User: The target is a rhodanese domain-containing protein from Pseudomonadota.

Target sequence: MNASDRIPYQCISPVQAVELLRQEVSLTIFDVRDLVSYRQGHIEGAAQLSEERVLAWIKRLPKEQPLLIYCYHGNASQTYAQMFSDFRFQRVFSVDGGYEKLVAALA

Starting minibinder: DFGFSKAFKLELVKVFKENGISQDEALQILERFYYGRILLMVLNGETDMTEEQILARAKAIKEEAKAEVEAAQ

A model of the two together, with the target as the first chain:
């Protein structure tokens, strides 16, 4: 029973991520790339996420908050997505293909 | 060379308690997160470890965090 209470994170395509960005009014967007890359360019509204910051976000955000997490290629974002899911977040999405594929899909 | 700070490990367990997650579950989550981080470093060529070594290191970090939490209580 208790193991099934946790909703697993979902890996989604860049096209699905764009759809989510357009449809969700209160979507929280996390960029887990390094700070230099984030400052050079990031998805509008994305907050930079790191090991030092993730717990503060977990403390502040309601568990119902939809979360979209992306990285360089779609791998590191899954590690962070798993952590949010482990903390009982209900709607957690990791973007396959990472930042560049997401930016391309937005164009 | 890689590892979480003592402050991060202690804060992790504290945040779990505030969210109704047991200390044992919190430590498992820390182990899983660290395993994923090391695996990515190996895949990126930043370090050279076998899967067995990654698991051992992640377990050691979990045990270290457990000891630190108990000492702080």
């Amino acid at each position: 029973m208790n193991a099934s209470d946790r909703i697993p994170y979902q890996c989604i395509s860049p096209v699905q991520a764009v759809e989510l960005l357009r449809q969700e009014v209160s979507l929280t967007i996390f960029d887990v790339r390094d700070l230099v890359s984030y400052r050079q360019g990031h998805i509008e509204g994305a907050a930079q996420l790191s090991e030092e910051r993730v717990l503060a976000w977990i403390k502040r955000l309601p568990k119902e908050q939809p979360l979209l997490i992306y990285c360089y290629h779609g791998n590191a974002s899954q590690t962070y997505a798993q952590m949010f899911s482990d903390f009982r977040f209900q709607r957690v999405f990791s973007v396959d293909g990472g930042y560049e594929k997401l930016v391309a899909a937005l164009a | 060379d890689f590892g979480f700070s003592k402050a991060f490990k202690l804060e992790l367990v504290k945040v779990f308690k505030e969210n109704g997650i047991s200390q044992d579950e919190a430590l498992q989550i820390l182990e899983r997160f660290y395993y994923g981080r090391i695996l990515l470093m190996v895949l990126n060529g930043e370090t050279d470890m076998t899967e067995e070594q990654i698991l051992a290191r992640a377990k050691a970090i979990k045990e270290e965090a457990k000891a630190e939490v108990e000492a702080a209580q």

Advisor: All structures and binding outcomes here are computational estimates, and none has been measured.

User: With the starting binder as the template, what does N to Y at position 19 do?

Advisor: It is expected to leave affinity about the same, so the template stays. N19, on the binder's first helix, hydrogen-bonds to target K63 and rests against target F87. Tyrosine instead bonds to the backbone of target I58 and lies against K63, while binder F4 and I21 lose contacts. The gains and losses may cancel.

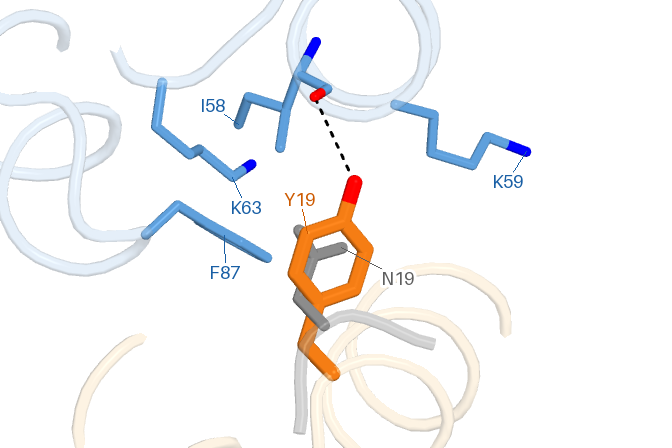
N to Y at position 19, with the old side chain gray, the new one orange, and target I58, K59, K63 and F87 blue. In every panel, a dashed line is a polar contact in that particular model; the text follows the consensus of the predictions, so the two can differ.

User: What about E to G at position 25 together with F to D at position 33?

Advisor: The pair is expected to reduce affinity and is dropped. On the template's second helix, E25 forms a salt bridge with target R88, and F33 sits against target E51, T79, Y80 and M83. The mutant cannot be placed reliably, so its contacts are unknown. Aspartate may suit that partly hydrophobic site poorly, but either mutation could be responsible.

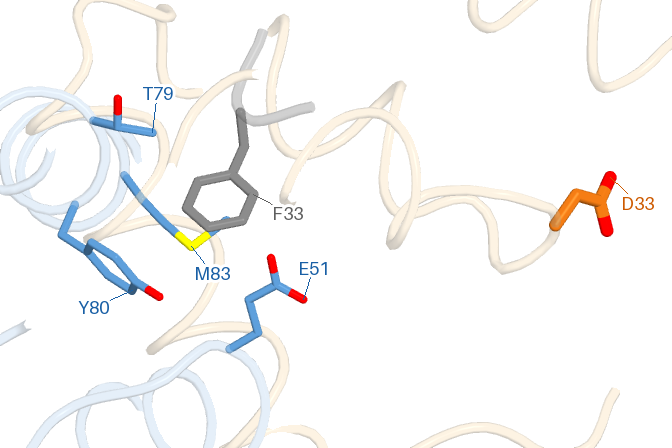
F to D at position 33, overlaid on the template's pose, with target E51, T79, Y80 and M83.

User: And F to S at position 33 alone?

Advisor: This is also expected to reduce affinity, so F33 stays. Again no dependable binding arrangement emerges. Serine is uncharged, which suggests that losing the large ring against target Y80 and M83 is costly in itself.

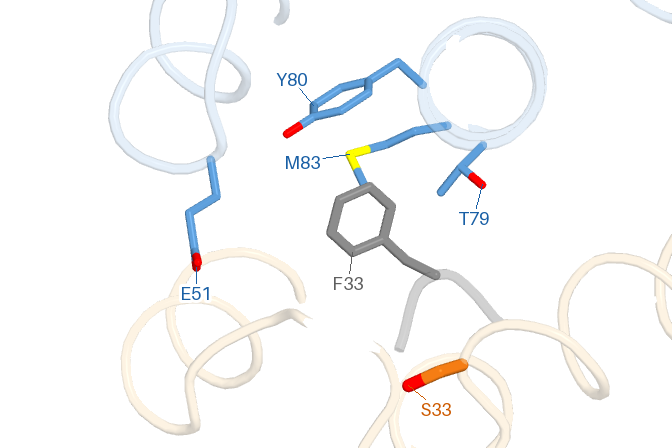
F to S at position 33, with target E51, T79, Y80 and M83.

User: How does E to R at position 18 fare?

Advisor: Predicted affinity hardly moves, and the template is unchanged. Binder E18 only grazes target K59. Arginine puts a positive charge near that lysine, but both side chains are flexible, and water may screen the repulsion at the edge of the interface.

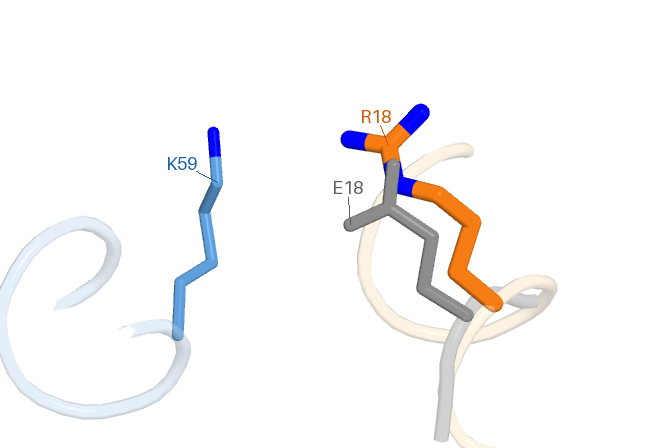
E to R at position 18, with target K59.

User: What happens with L to P at position 12 and V to M at position 15?

Advisor: Reduced affinity is expected, and neither mutation is kept. In the template's first helix, L12 touches target L55 and F87, and V15 touches target K59 and F87. The mutant's placement is uncertain. Proline lacks the backbone hydrogen that a helix uses for bonding, making it a plausible cause, though its effect cannot be separated from methionine's.

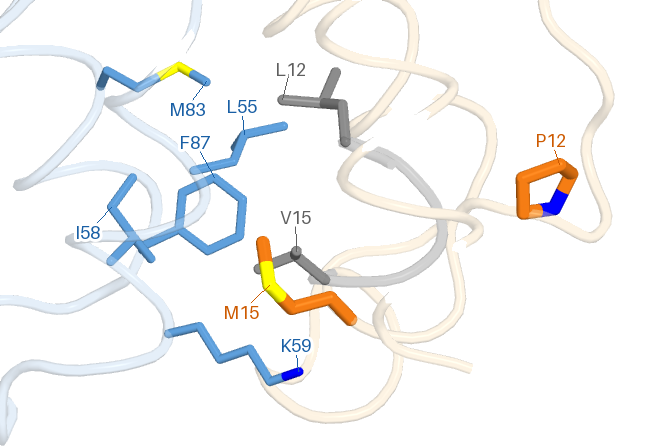
V to M at position 15 and L to P at position 12, with target L55, I58, K59, M83 and F87.

User: What about V to L at position 15 with L to T at position 40?

Advisor: Together they are expected to enhance affinity, and this mutant becomes the template. Binder L15 keeps valine's contacts with target K59 and F87 and also reaches L55 and I58. Binder T40 stays against target A76 but gives up N75, and binder I21 picks up target R88. Fuller hydrophobic packing by leucine could explain the gain, but neither mutation is tested alone.

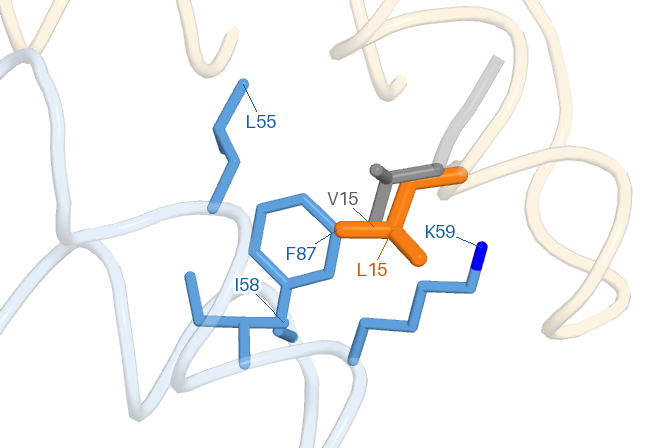
V to L at position 15, with target L55, I58, K59 and F87.

User: On that template, what does T to V at position 40 do?

Advisor: No real change in affinity is expected, so T40 remains. Valine has much the same shape without the hydroxyl, and it touches target N75 as well as A76. Neither the hydroxyl nor the added contact appears decisive.

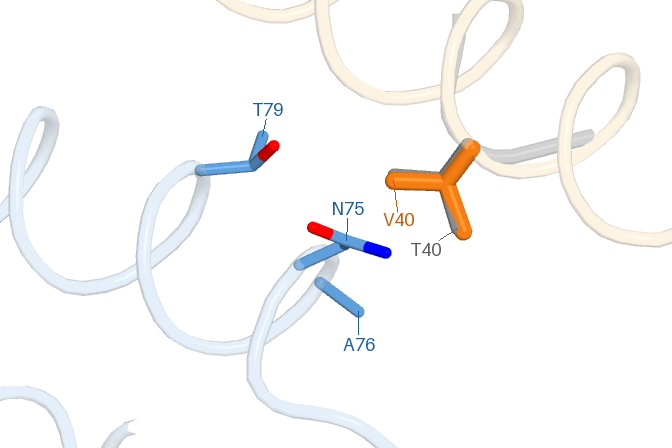
T to V at position 40, with target N75, A76 and T79.

User: And R to L at position 37?

Advisor: This mutation is expected to enhance affinity and joins the template. Binder R37 forms a salt bridge with target E51, whereas leucine settles against target T79 and Y80. Elsewhere, binder F8 gains target E51 and V54, binder F16 gains target M83, and binder N19 loses its bond to target K63. Nonpolar packing seems to be worth more here than a charge pair that must compete with water.

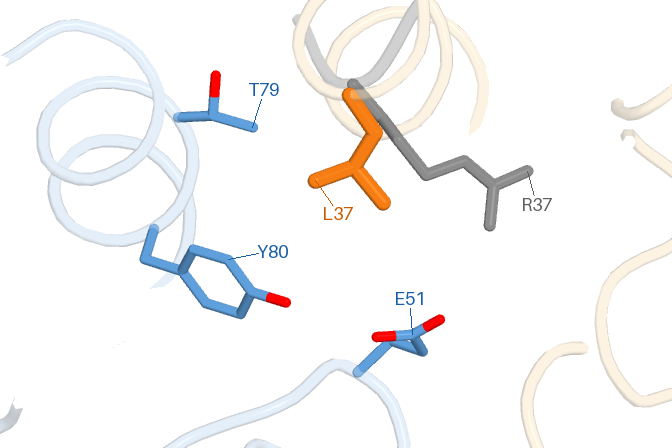
R to L at position 37, with target E51, T79 and Y80.

User: What comes of I to S at position 21?

Advisor: Affinity is expected to hold steady, and the template keeps I21. This binder loop residue only brushes target R88, and serine makes no consistent contact, so there is probably little to lose.

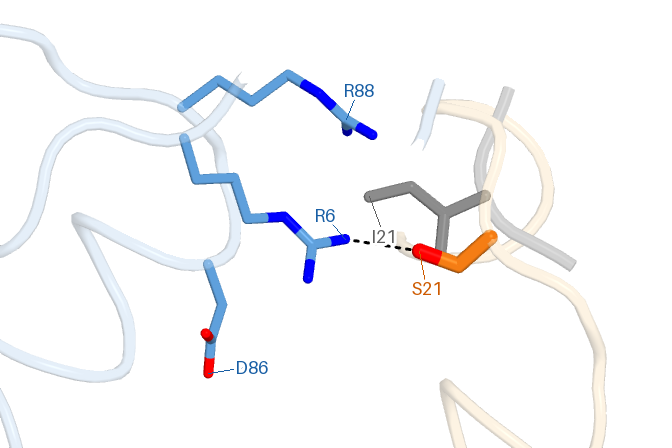
I to S at position 21, with target R6, D86 and R88.

User: How about F to V at position 33?

Advisor: It is expected to reduce affinity sharply, and F33 stays. The template's ring lies against target T79, Y80 and M83, while the mutant has no trustworthy placement. Hydrophobicity alone seems insufficient: valine, like serine and aspartate, is probably too short to span this surface.

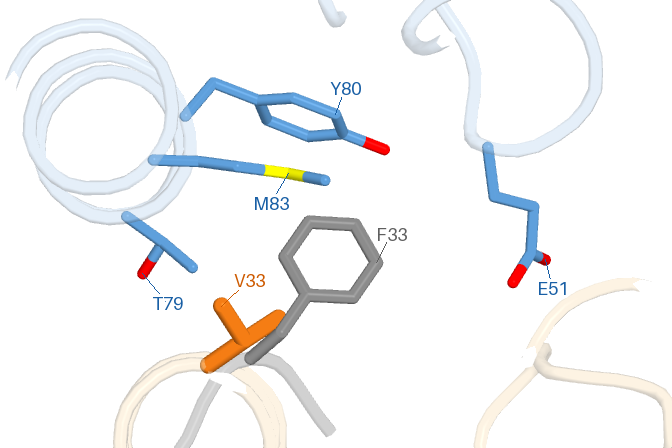
F to V at position 33, with target E51, T79, Y80 and M83.

User: What does G to Q at position 36 do?

Advisor: The prediction is reduced affinity, so glycine is retained. Binder G36 scarcely meets target T79. Glutamine does press against it, but binder L37 loses T79 and binder L43 loses target N75. The added side chain may hold the second helix away from the target.

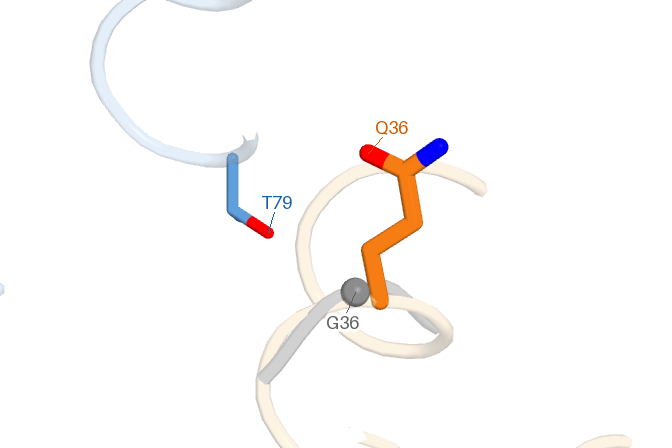
G to Q at position 36, with target T79.

User: And F to I at position 8?

Advisor: This mutant is predicted to bind about as well as the template and is not adopted. Binder F8 touches target E51, V54 and L55. Isoleucine keeps only E51, which binder L37 now also reaches. The ring's broader coverage appears dispensable.

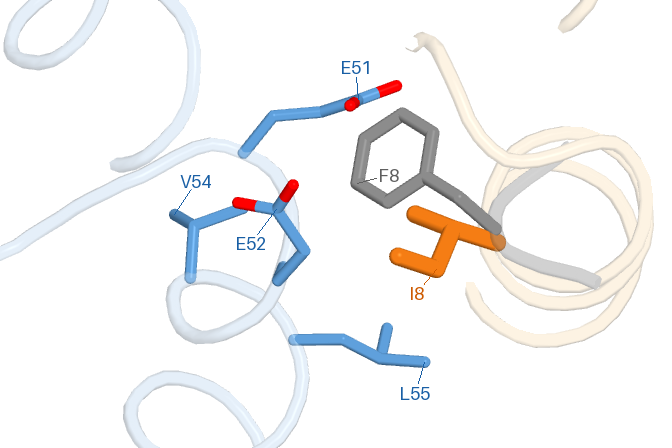
F to I at position 8, with target E51, E52, V54 and L55.

User: What about N to K at position 44?

Advisor: Expected affinity is essentially unchanged, as is the template. Binder N44 skims target H73, and lysine skims target Y72 instead. The position is probably too peripheral for either to matter.

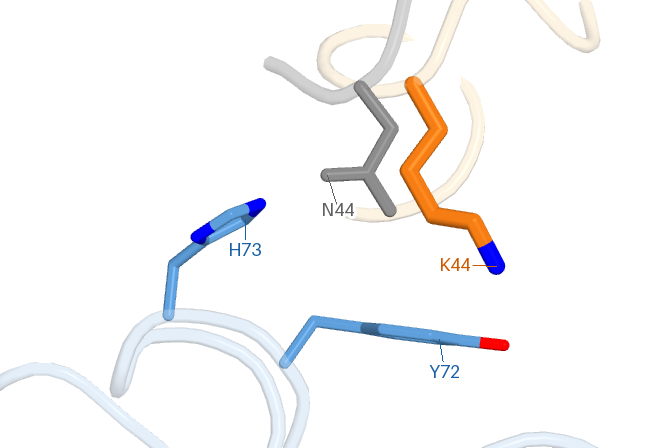
N to K at position 44, with target Y72 and H73.

User: How does R to V at position 32 fare?

Advisor: Valine is expected to reduce affinity, so R32 stays. The arginine forms a salt bridge with target D86, while valine has no lasting contact. Binder F16 also loses target M83, and new contacts between binder E25 and target A3 apparently fail to compensate. Unlike the earlier salt bridge at position 37, this one seems worth keeping.

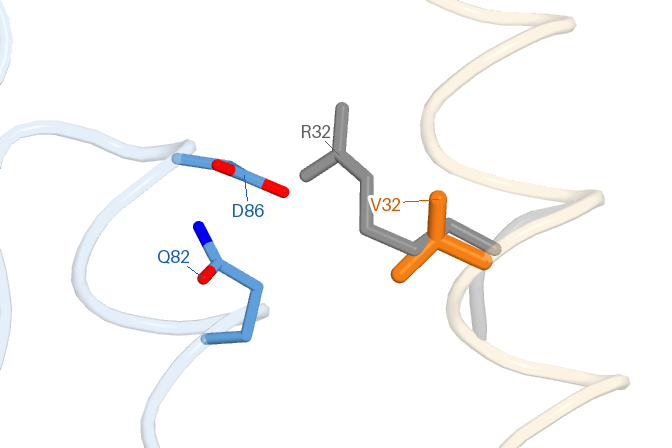
R to V at position 32, with target Q82 and D86.

User: What happens with F to A at position 16?

Advisor: It is expected to enhance affinity greatly, making this mutant the template. Binder F16 touches target M83, D86 and F87, and alanine touches only F87. Nearby, however, binder N19 regains its hydrogen bond to target K63, the backbone of binder G20 bonds to target R88, and binder I21 meets F87. In exchange, binder F8 loses target E51 and V54, and binder E11 loses its salt bridge with target K59. Removing the bulky ring may let the end of the first helix and the loop fit more closely around F87.

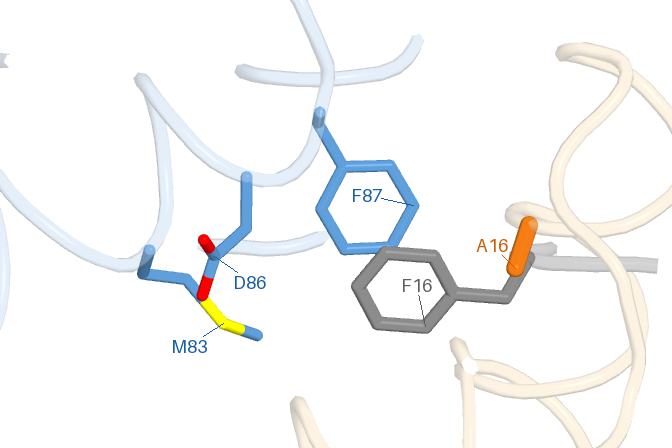
F to A at position 16, with target M83, D86 and F87.

User: And I to M at position 29?

Advisor: Affinity is expected to fall, so I29 is kept. Isoleucine contacts target M83, D86 and F87, and methionine misses M83. Although binder N19 gains F87, binder L12 loses it, binder G20 loses its bond to target R88, and binder F33 loses target V54. The compact, branched side chain may seat the whole interface better.

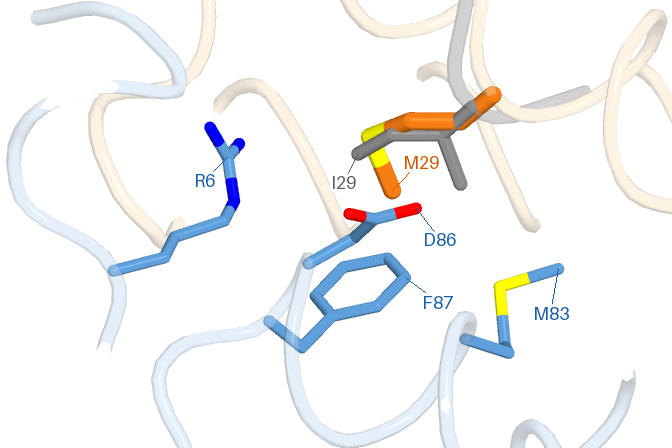
I to M at position 29, with target R6, M83, D86 and F87.

User: What does N to Q at position 19 do?

Advisor: Little effect on affinity is expected, and N19 stays. Both amides hydrogen-bond to target K63. The mutant lacks this position's backbone bond to target R88 and binder F33's contact with target V54, but binder E25 gains a salt bridge with R88, perhaps offsetting them.

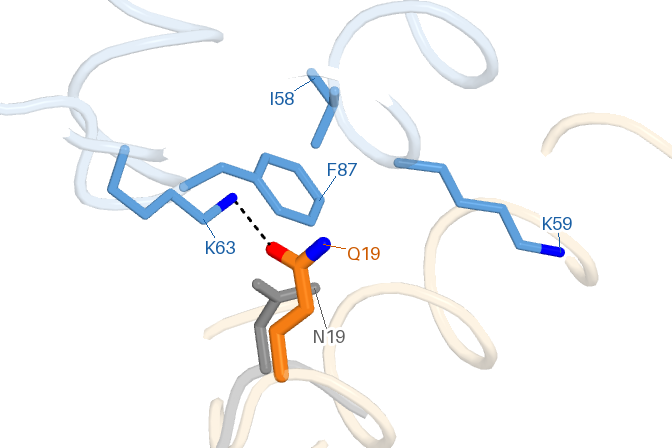
N to Q at position 19, with target I58, K59, K63 and F87.

User: How about L to H at position 43?

Advisor: Predicted affinity is about level, so the template keeps L43. Leucine rests on target N75, which histidine only just reaches, suggesting that this contact contributes little.

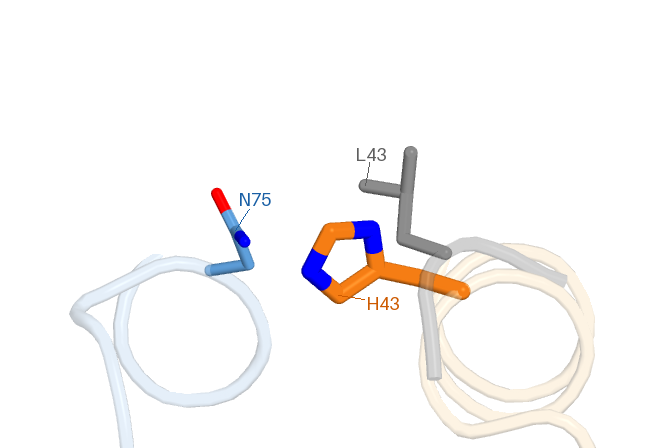
L to H at position 43, with target N75.

User: Which design ranks highest overall?

Advisor: The current template does, with far higher predicted affinity than the start. It carries V to L at position 15, F to A at position 16, R to L at position 37 and L to T at position 40.

Final sequence: DFGFSKAFKLELVKLAKENGISQDEALQILERFYYGLILTMVLNGETDMTEEQILARAKAIKEEAKAEVEAAQ

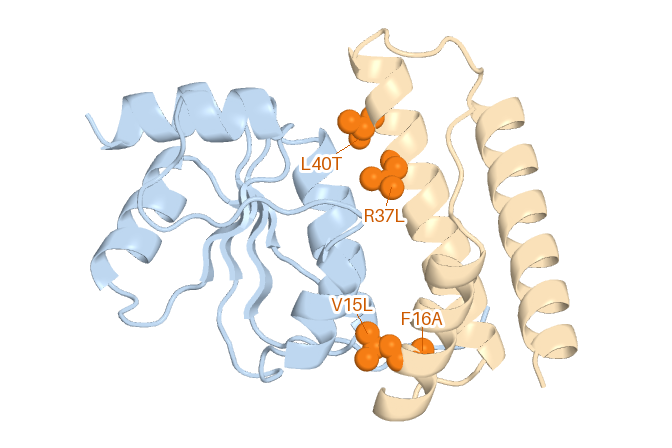
The whole final complex, with the target pale blue, the binder pale orange, and side chains that differ from the start as orange spheres.

User: What does this target want from a binder?

Advisor: The predictions favor closely fitted hydrophobic side chains over two neighboring patches. Binder L12, L15 and I29 together cover target L55, I58, M83 and F87, while binder F33 and L37 cover target T79 and Y80. Position 33 prefers its large aromatic ring to every replacement tried, and position 37 prefers leucine to arginine. Small residues are favored where the chains seem to need room to approach, with alanine at 16 and glycine at 36. Among polar contacts, binder R32 opposite target D86 has the best support.

Binder positions 8, 18, 19, 21, 43 and 44 tolerate the mutations tried, and position 40 accepts threonine or valine. The predictions argue against shrinking F33, removing R32, putting methionine at 29 or placing bulk at 16 or 36, and, less certainly, against proline within the first helix.